# Redesigning a nanobody against a RelE/StbE toxin

The target is a type II toxin-antitoxin system mRNA interferase toxin of the RelE/StbE family, from Desulfuromonadia.

Target sequence: MSFRIIWHKGALNDLKQLDKPVRGRIFEKVETYLSQNPASIGKPLKENLAGMFRYRYGDYRVIYVLDLTDQTMTILEVGHRRAVYRR

Starting nanobody, numbered sequentially: QVQLVESGGGSVQAGGSLRLSCAASGYMSKFDAIGWFRQAPGKEREGVAALIRPIDITYYADSVKGRFTVSLDNAKNTVYLQMNSLKPEDTALYYCAAKRPDNPVSLQKDDFAYWGQGTQVTVSA

Predicted starting complex, target first:
Amino acid sequence: MSFRIIWHKGALNDLKQLDKPVRGRIFEKVETYLSQNPASIGKPLKENLAGMFRYRYGDYRVIYVLDLTDQTMTILEVGHRRAVYRR
Amino acid sequence: QVQLVESGGGSVQAGGSLRLSCAASGYMSKFDAIGWFRQAPGKEREGVAALIRPIDITYYADSVKGRFTVSLDNAKNTVYLQMNSLKPEDTALYYCAAKRPDNPVSLQKDDFAYWGQGTQVTVSA
Repeated sequence: MSFRIIWHKGALNDLKQLDKPVRGRIFEKVETYLSQNPASIGKPLKENLAGMFRYRYGDYRVIYVLDLTDQTMTILEVGHRRAVYRR
Repeated sequence: QVQLVESGGGSVQAGGSLRLSCAASGYMSKFDAIGWFRQAPGKEREGVAALIRPIDITYYADSVKGRFTVSLDNAKNTVYLQMNSLKPEDTALYYCAAKRPDNPVSLQKDDFAYWGQGTQVTVSA
């Protein structure tokens, strides 16, 4: 059914740097919308980022991976679309 | 061991208010999430409101937004649910629940490890 979400420590720290209203909206969207169909809603990344997915929410991007066997998704990064290119 | 004890349930008429309390045995400020679920007869238990401590946000179900407020009193190690403008459809057994500081951070009931016994809220038309 829906995927179980694991928030990597880095992604939680990324959220804390956002203004509280945006932080809450992104968190809710990931937990209640993206988790239902994360392979379909997000875009798979390619090349050196193969195996990862990207979900866009306004000017923000959420980067995650899926484990289809365990039906889990791990949120790796959240950031403004320009800032996400850092490392 | 962590114990959660709810109180403040009761009967009120529609439009009324109640404040639920959940006292913890000492770990409240350490949980990743603590909040409220409810279960009406014949329905599945659903999330109502929660504090998500790692990112300092509050979650509310759409059915209660604007009417319910969750808050934490760290000094008393107690979380509250202020329920205003109560409706008959709010009638349910209300549970306090808490999630360990481990990953993942989630509001799904399967991820909550600690539960109170529940307190009944009944709202008459």

Every structure and every effect on binding described here comes from computation, not from an experiment.

## Round 1

Problem: What does P54V/P104T, replacing prolines in CDR2 and CDR3, do to the starting nanobody?

Solution: The result is expected to be a stronger binder and becomes the working design. P54 only grazes target K16, whereas V54 rests against target L12. T104 keeps proline's contact with target I6 but drops I5, and binder Y59 gains target F27, E31 and T32. Removing rigid prolines may let the loops settle, though neither replacement can be credited alone.

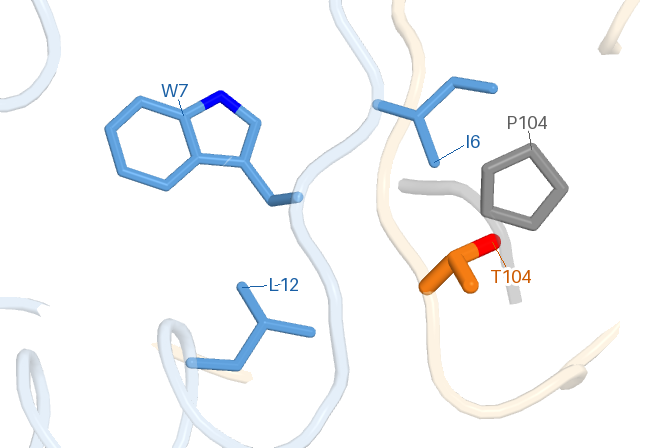
P104T near target I6, W7 and L12, with the old binder overlaid on the new pose: old side chain gray, new orange, target residues blue. Only one of the repeated predictions is pictured each time, with dashes for its possible hydrogen bonds; only those that persist from model to model count as bonds in the text.

## Round 2

Problem: How does a neutral amide fare in CDR2, with D56Q?

Solution: The replacement is computed to be unfavorable. Aspartate forms a salt bridge and a backbone hydrogen bond with target K20. Glutamine makes neither and merely brushes target K20 and R23, suggesting that the negative charge matters.

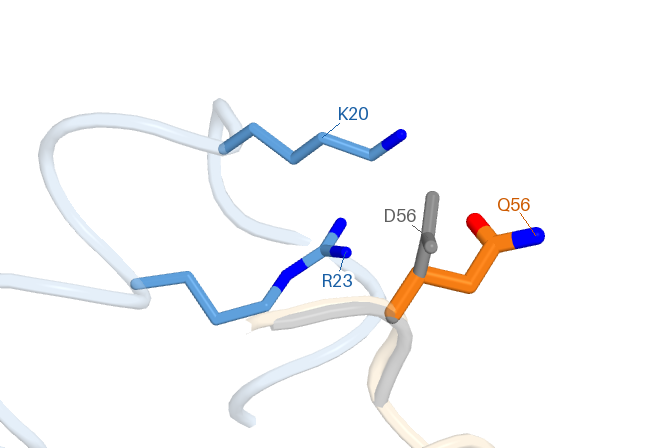
D56Q beside target K20 and R23.

## Round 3

Problem: What if D56L/S106D removes an acid from CDR2 and adds one to CDR3?

Solution: A much weaker binder is expected. L56 loses both bonds to target K20. D106 trades serine's hydrogen bond to the target I5 backbone for contact with I6 and a salt bridge to R4. Binder D32 also pairs with target K9, but binder Y59, K65 and L107 lose target T32, E28 and F27, respectively. The new charge pairs apparently cannot cover such widespread losses.

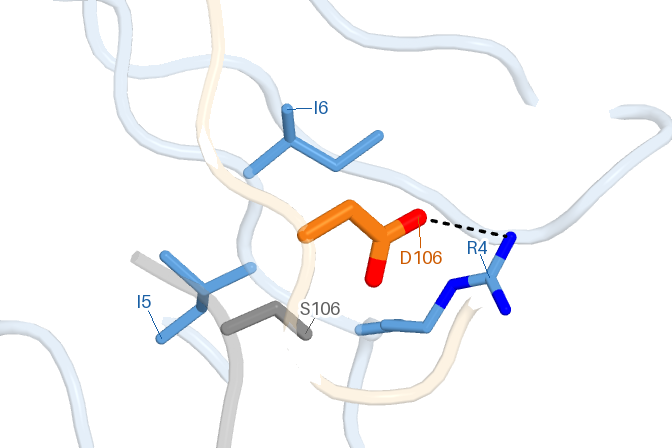
S106D with target R4, I5 and I6.

## Round 4

Problem: What happens when V105E puts a charge in CDR3?

Solution: It is computed to be strongly unfavorable. The backbone hydrogen bond with target W7 survives, but valine's nonpolar contacts with W7, L12 and F27 vanish, and binder Y59 loses target E31 and T32. This greasy patch probably cannot compensate a carboxylate for leaving water.

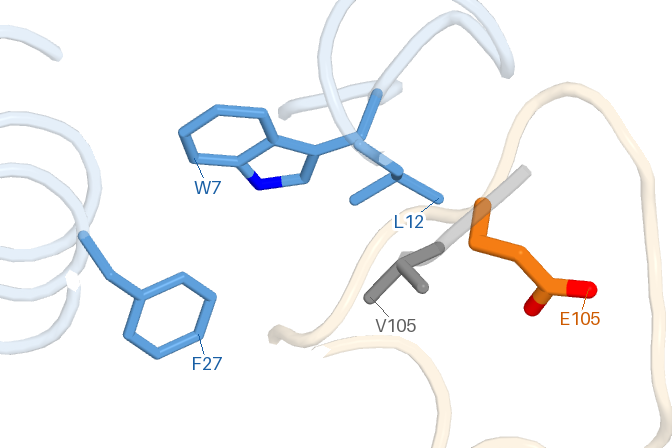
V105E with target W7, L12 and F27.

## Round 5

Problem: Does swapping isomers in CDR2 and CDR3, with I57L/L107I, matter?

Solution: Yes, this variant is expected to be a weaker binder. L57 keeps target G24 and F27 but loses R23. I107 keeps F27, and both it and binder S106 gain hydrogen bonds to target E31. Meanwhile binder Y59 loses F27 and E31, so the gains may come at the tyrosine's expense.

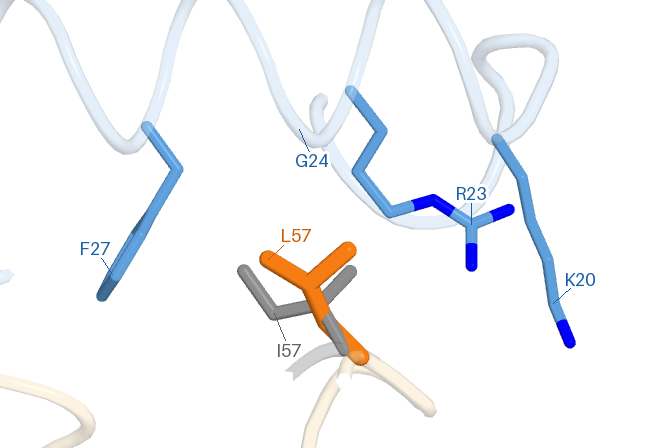
I57L among target K20, R23, G24 and F27.

## Round 6

Problem: What comes of Y59T, which exchanges a CDR2 ring for a small polar side chain?

Solution: The exchange is computed to be unfavorable. Tyrosine lies across helical target residues F27, E28, E31 and T32. Threonine makes no lasting contact, presumably because it is too short.

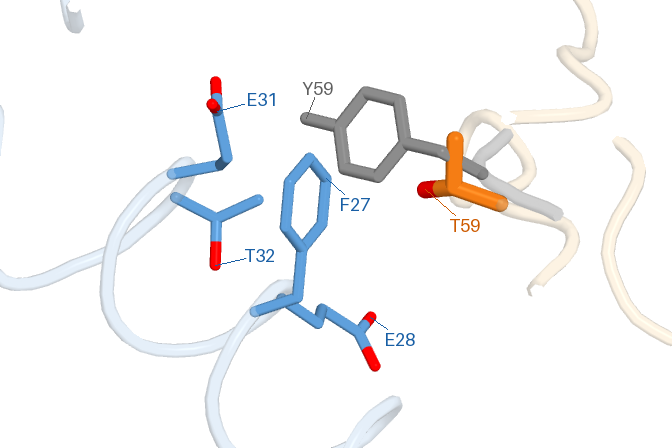
Y59T with target F27, E28, E31 and T32.

## Round 7

Problem: How does a longer CDR3 side chain, T104M, compare?

Solution: Its computed effect is about neutral, so T104 stays. Methionine keeps threonine's contact with target I6 and also reaches H8, an addition that brings no evident benefit.

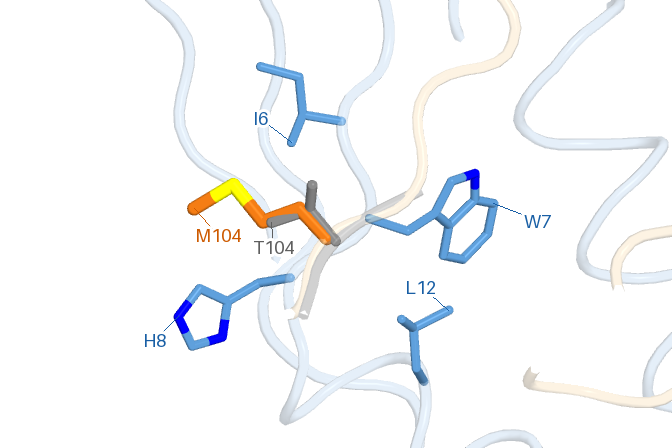
T104M near target I6, W7, H8 and L12.

## Round 8

Problem: What follows when V54R/I57V enlarges one CDR2 residue and trims another?

Solution: The pair is computed to be unfavorable. R54 touches target L12 as valine does, but V57 loses isoleucine's contact with F27. Binder Y59 also loses F27, and binder I55 loses target L15. Thinner nonpolar packing may outweigh new hydrogen bonds from CDR3 to target E31 and F3.

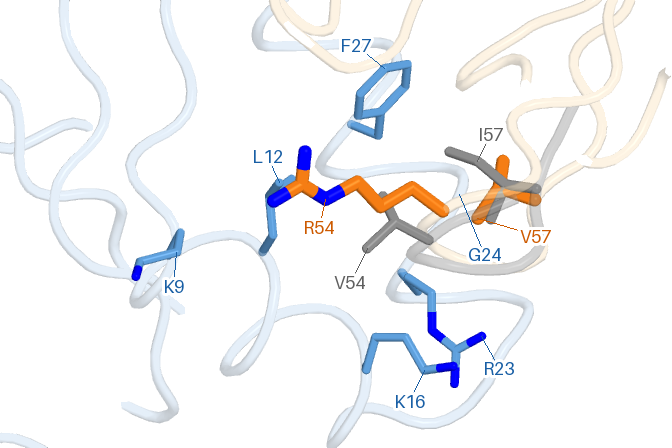
V54R/I57V with target K9, L12, K16, R23, G24 and F27.

## Round 9

Problem: How does CDR3 take a positive charge, L107R?

Solution: The variant is expected to be a far weaker binder. Arginine keeps leucine's contact with target F27 and adds a salt bridge to E31, but binder Y59 loses both of those residues. The long side chain plausibly crowds the tyrosine out.

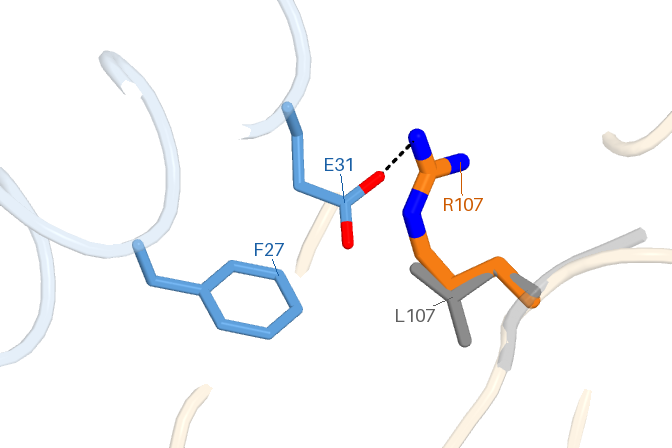
L107R beside target F27 and E31.

## Round 10

Problem: What does D56A, leaving just a methyl group at this CDR2 site, do?

Solution: It is computed to be unfavorable. Alanine retains the backbone hydrogen bond to target K20 but not the salt bridge. Every replacement tried here loses that bridge, which points to the charge as aspartate's contribution.

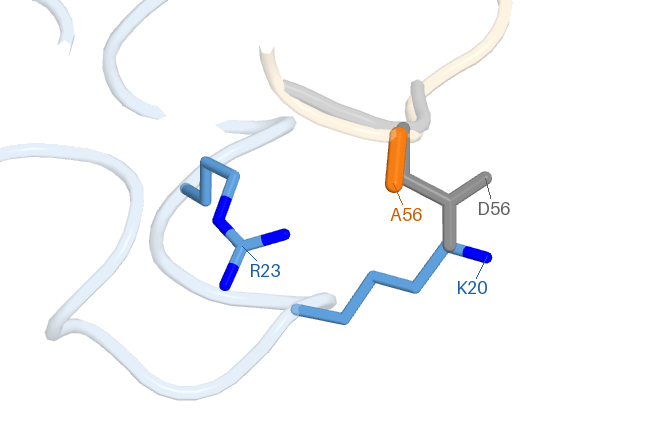
D56A with target K20 and R23.

## Round 11

Problem: Does one extra carbon in CDR3, V105I, make a difference?

Solution: A stronger binder is expected, and I105 joins the working design. Like valine, isoleucine hydrogen-bonds to the target W7 backbone and nestles against W7 and L12, though it gives up F27. It may fill the space better, but the contacts alone do not explain the gain.

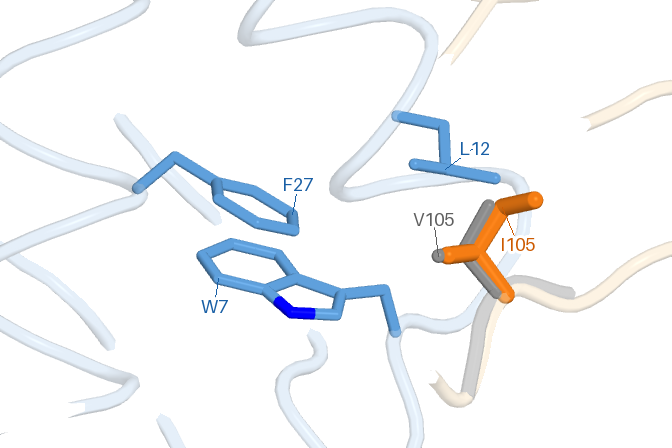
V105I with target W7, L12 and F27.

## Round 12

Problem: What about moving a side-chain branch in CDR2 with I52L?

Solution: The move is computed to be unfavorable. Both isomers touch target F27, but binder I105 stops packing against target W7. A change of shape in one loop seems to disturb the other.

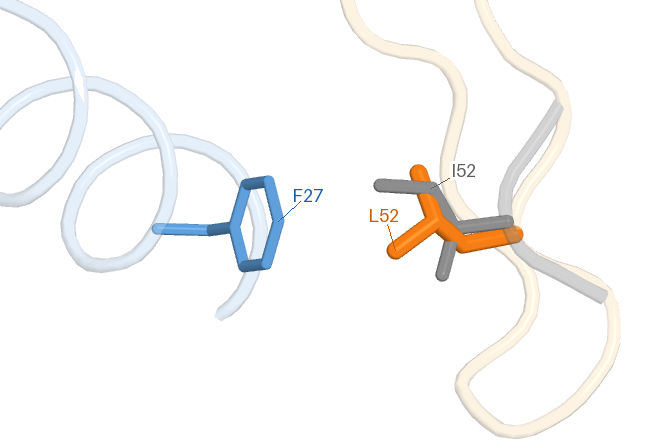
I52L next to target F27.

## Round 13

Problem: How does the CDR3 combination N103D/L107I fare?

Solution: It is expected to give a weaker binder. D103 keeps asparagine's backbone hydrogen bond with target K9 but loses the packing against it. I107 keeps target F27 and adds E31. This round cannot separate the two effects.

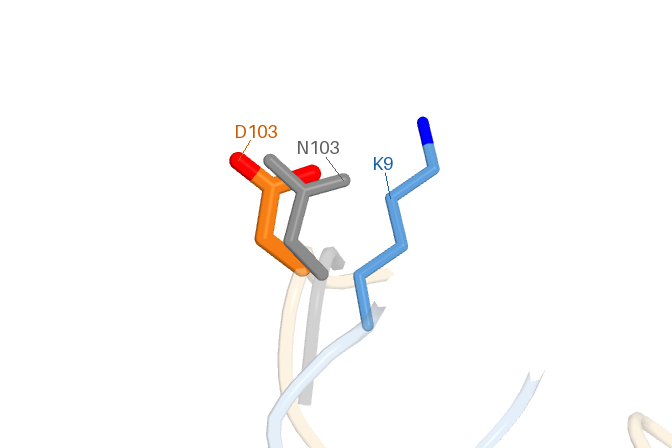
N103D beside target K9.

## Round 14

Problem: What does another CDR2 acid, T58E, bring?

Solution: Predicted binding is essentially unchanged, and T58 remains. Threonine has no stable partner, whereas glutamate forms a salt bridge with target K20. That lysine already pairs with binder D56 in the working design, so a second acid may be redundant.

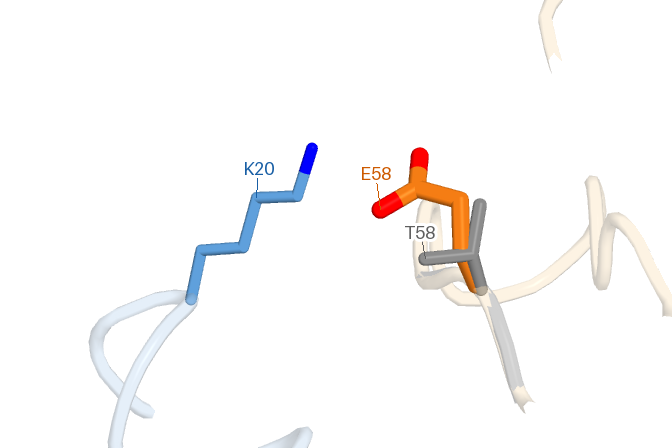
T58E beside target K20.

## Round 15

Problem: What does the CDR3 replacement L107I do by itself?

Solution: Alone, it is computed to be unfavorable. Position 107 still meets target F27, and binder I105 now does too. However, binder Y59 loses target E31, and binder N103 loses its hold on target K9. Branching nearer the backbone may shift the loop, which could also contribute to the outcomes of rounds 5 and 13.

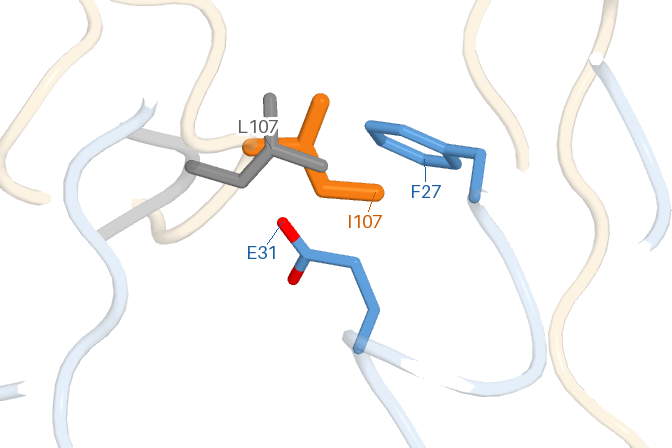
L107I with target F27 and E31.

## Round 16

Problem: What if N103D/D111A adds one acid to CDR3 and removes another?

Solution: The combination is computed to be favorable and enters the working design. D103 preserves both the backbone hydrogen bond and the packing with target K9, while A111 gives up a salt bridge to target R4. These contacts do not explain the gain. An acid near K9 could help, but neither replacement is tested alone.

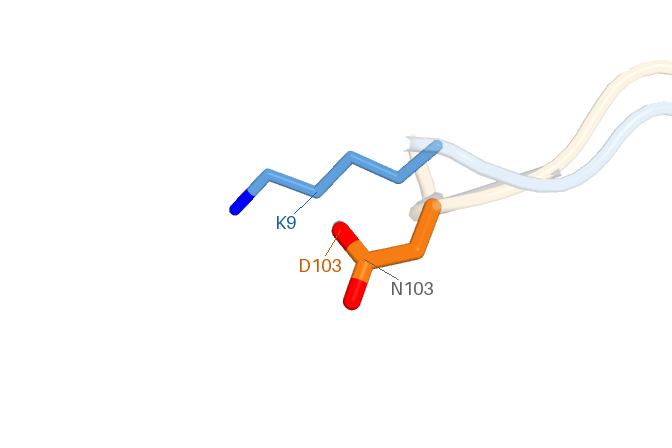
N103D with target K9.

## Round 17

Problem: How do the CDR2 and CDR3 replacements I57L/Q108A work together?

Solution: They are computed to be roughly neutral and are not kept. L57 holds target R23, G24 and F27 and adds K20, while A108 touches target R4 as glutamine does. Binder K65 loses its packing against target E28, so small changes may cancel.

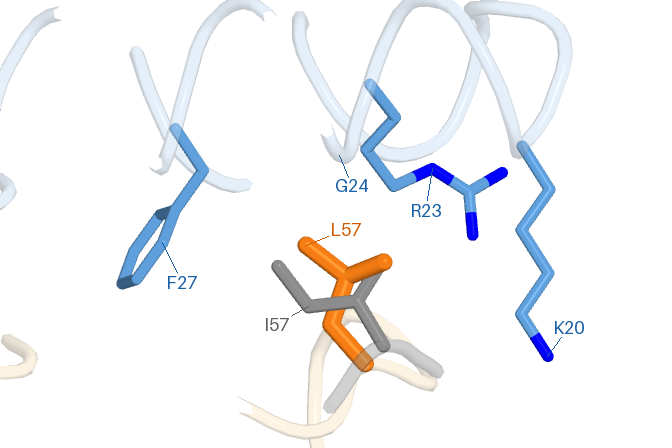
I57L near target K20, R23, G24 and F27.

## Round 18

Problem: And what of A33V/I57L, which pairs that leucine with a CDR1 replacement?

Solution: This design is expected to be a weaker binder. L57 again adds target K20, and binder K65 again loses packing against target E28. Neither alanine nor valine at position 33 steadily touches the target, so the contacts leave the difference from round 17 unexplained.

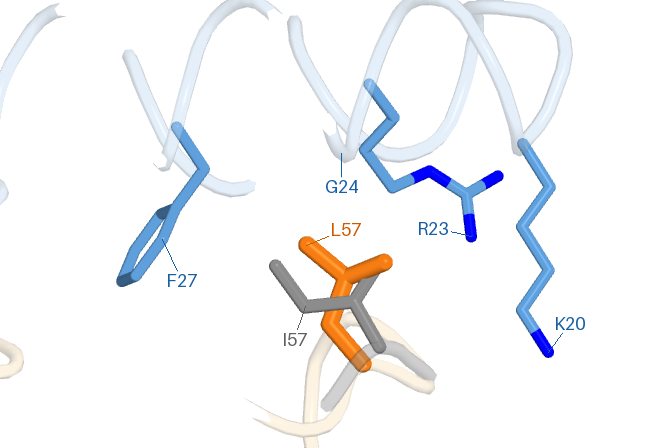
I57L with target K20, R23, G24 and F27.

## The final design

The best design comes from round 16 and carries P54V/N103D/P104T/V105I/D111A. It is expected to be a much stronger binder than the starting nanobody, and its interface is predicted with confidence.

Final sequence: QVQLVESGGGSVQAGGSLRLSCAASGYMSKFDAIGWFRQAPGKEREGVAALIRVIDITYYADSVKGRFTVSLDNAKNTVYLQMNSLKPEDTALYYCAAKRPDDTISLQKDAFAYWGQGTQVTVSA

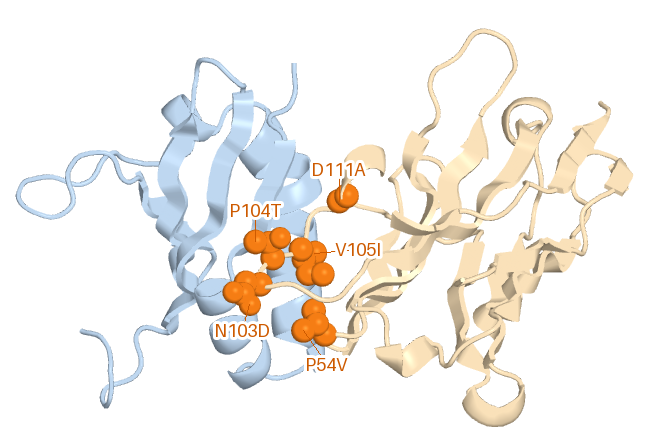
The final complex, with the target pale blue, the binder pale orange and side chains that differ from the start as orange spheres.

## What this target wants

The predictions favor a nonpolar core around target F27 and L12, supplied by binder I52, I55, I57, Y59, I105 and L107. Shape matters: they prefer isoleucine at 52 and 105, leucine at 107 and tyrosine's broad ring at 59. Alongside this core, binder residues 103, 105 and 106 hydrogen-bond to the target backbone at K9, W7 and I5.

The predictions also favor aspartate at binder position 56, facing target K20. P54V/P104T and N103D/D111A are supported only as pairs.

They argue against charged replacements in the core, such as glutamate at 105 or arginine at 107, and against changes that pull binder Y59 off the target helix. A new salt bridge is not enough in itself to improve predicted binding, so preserving the nonpolar fit comes first.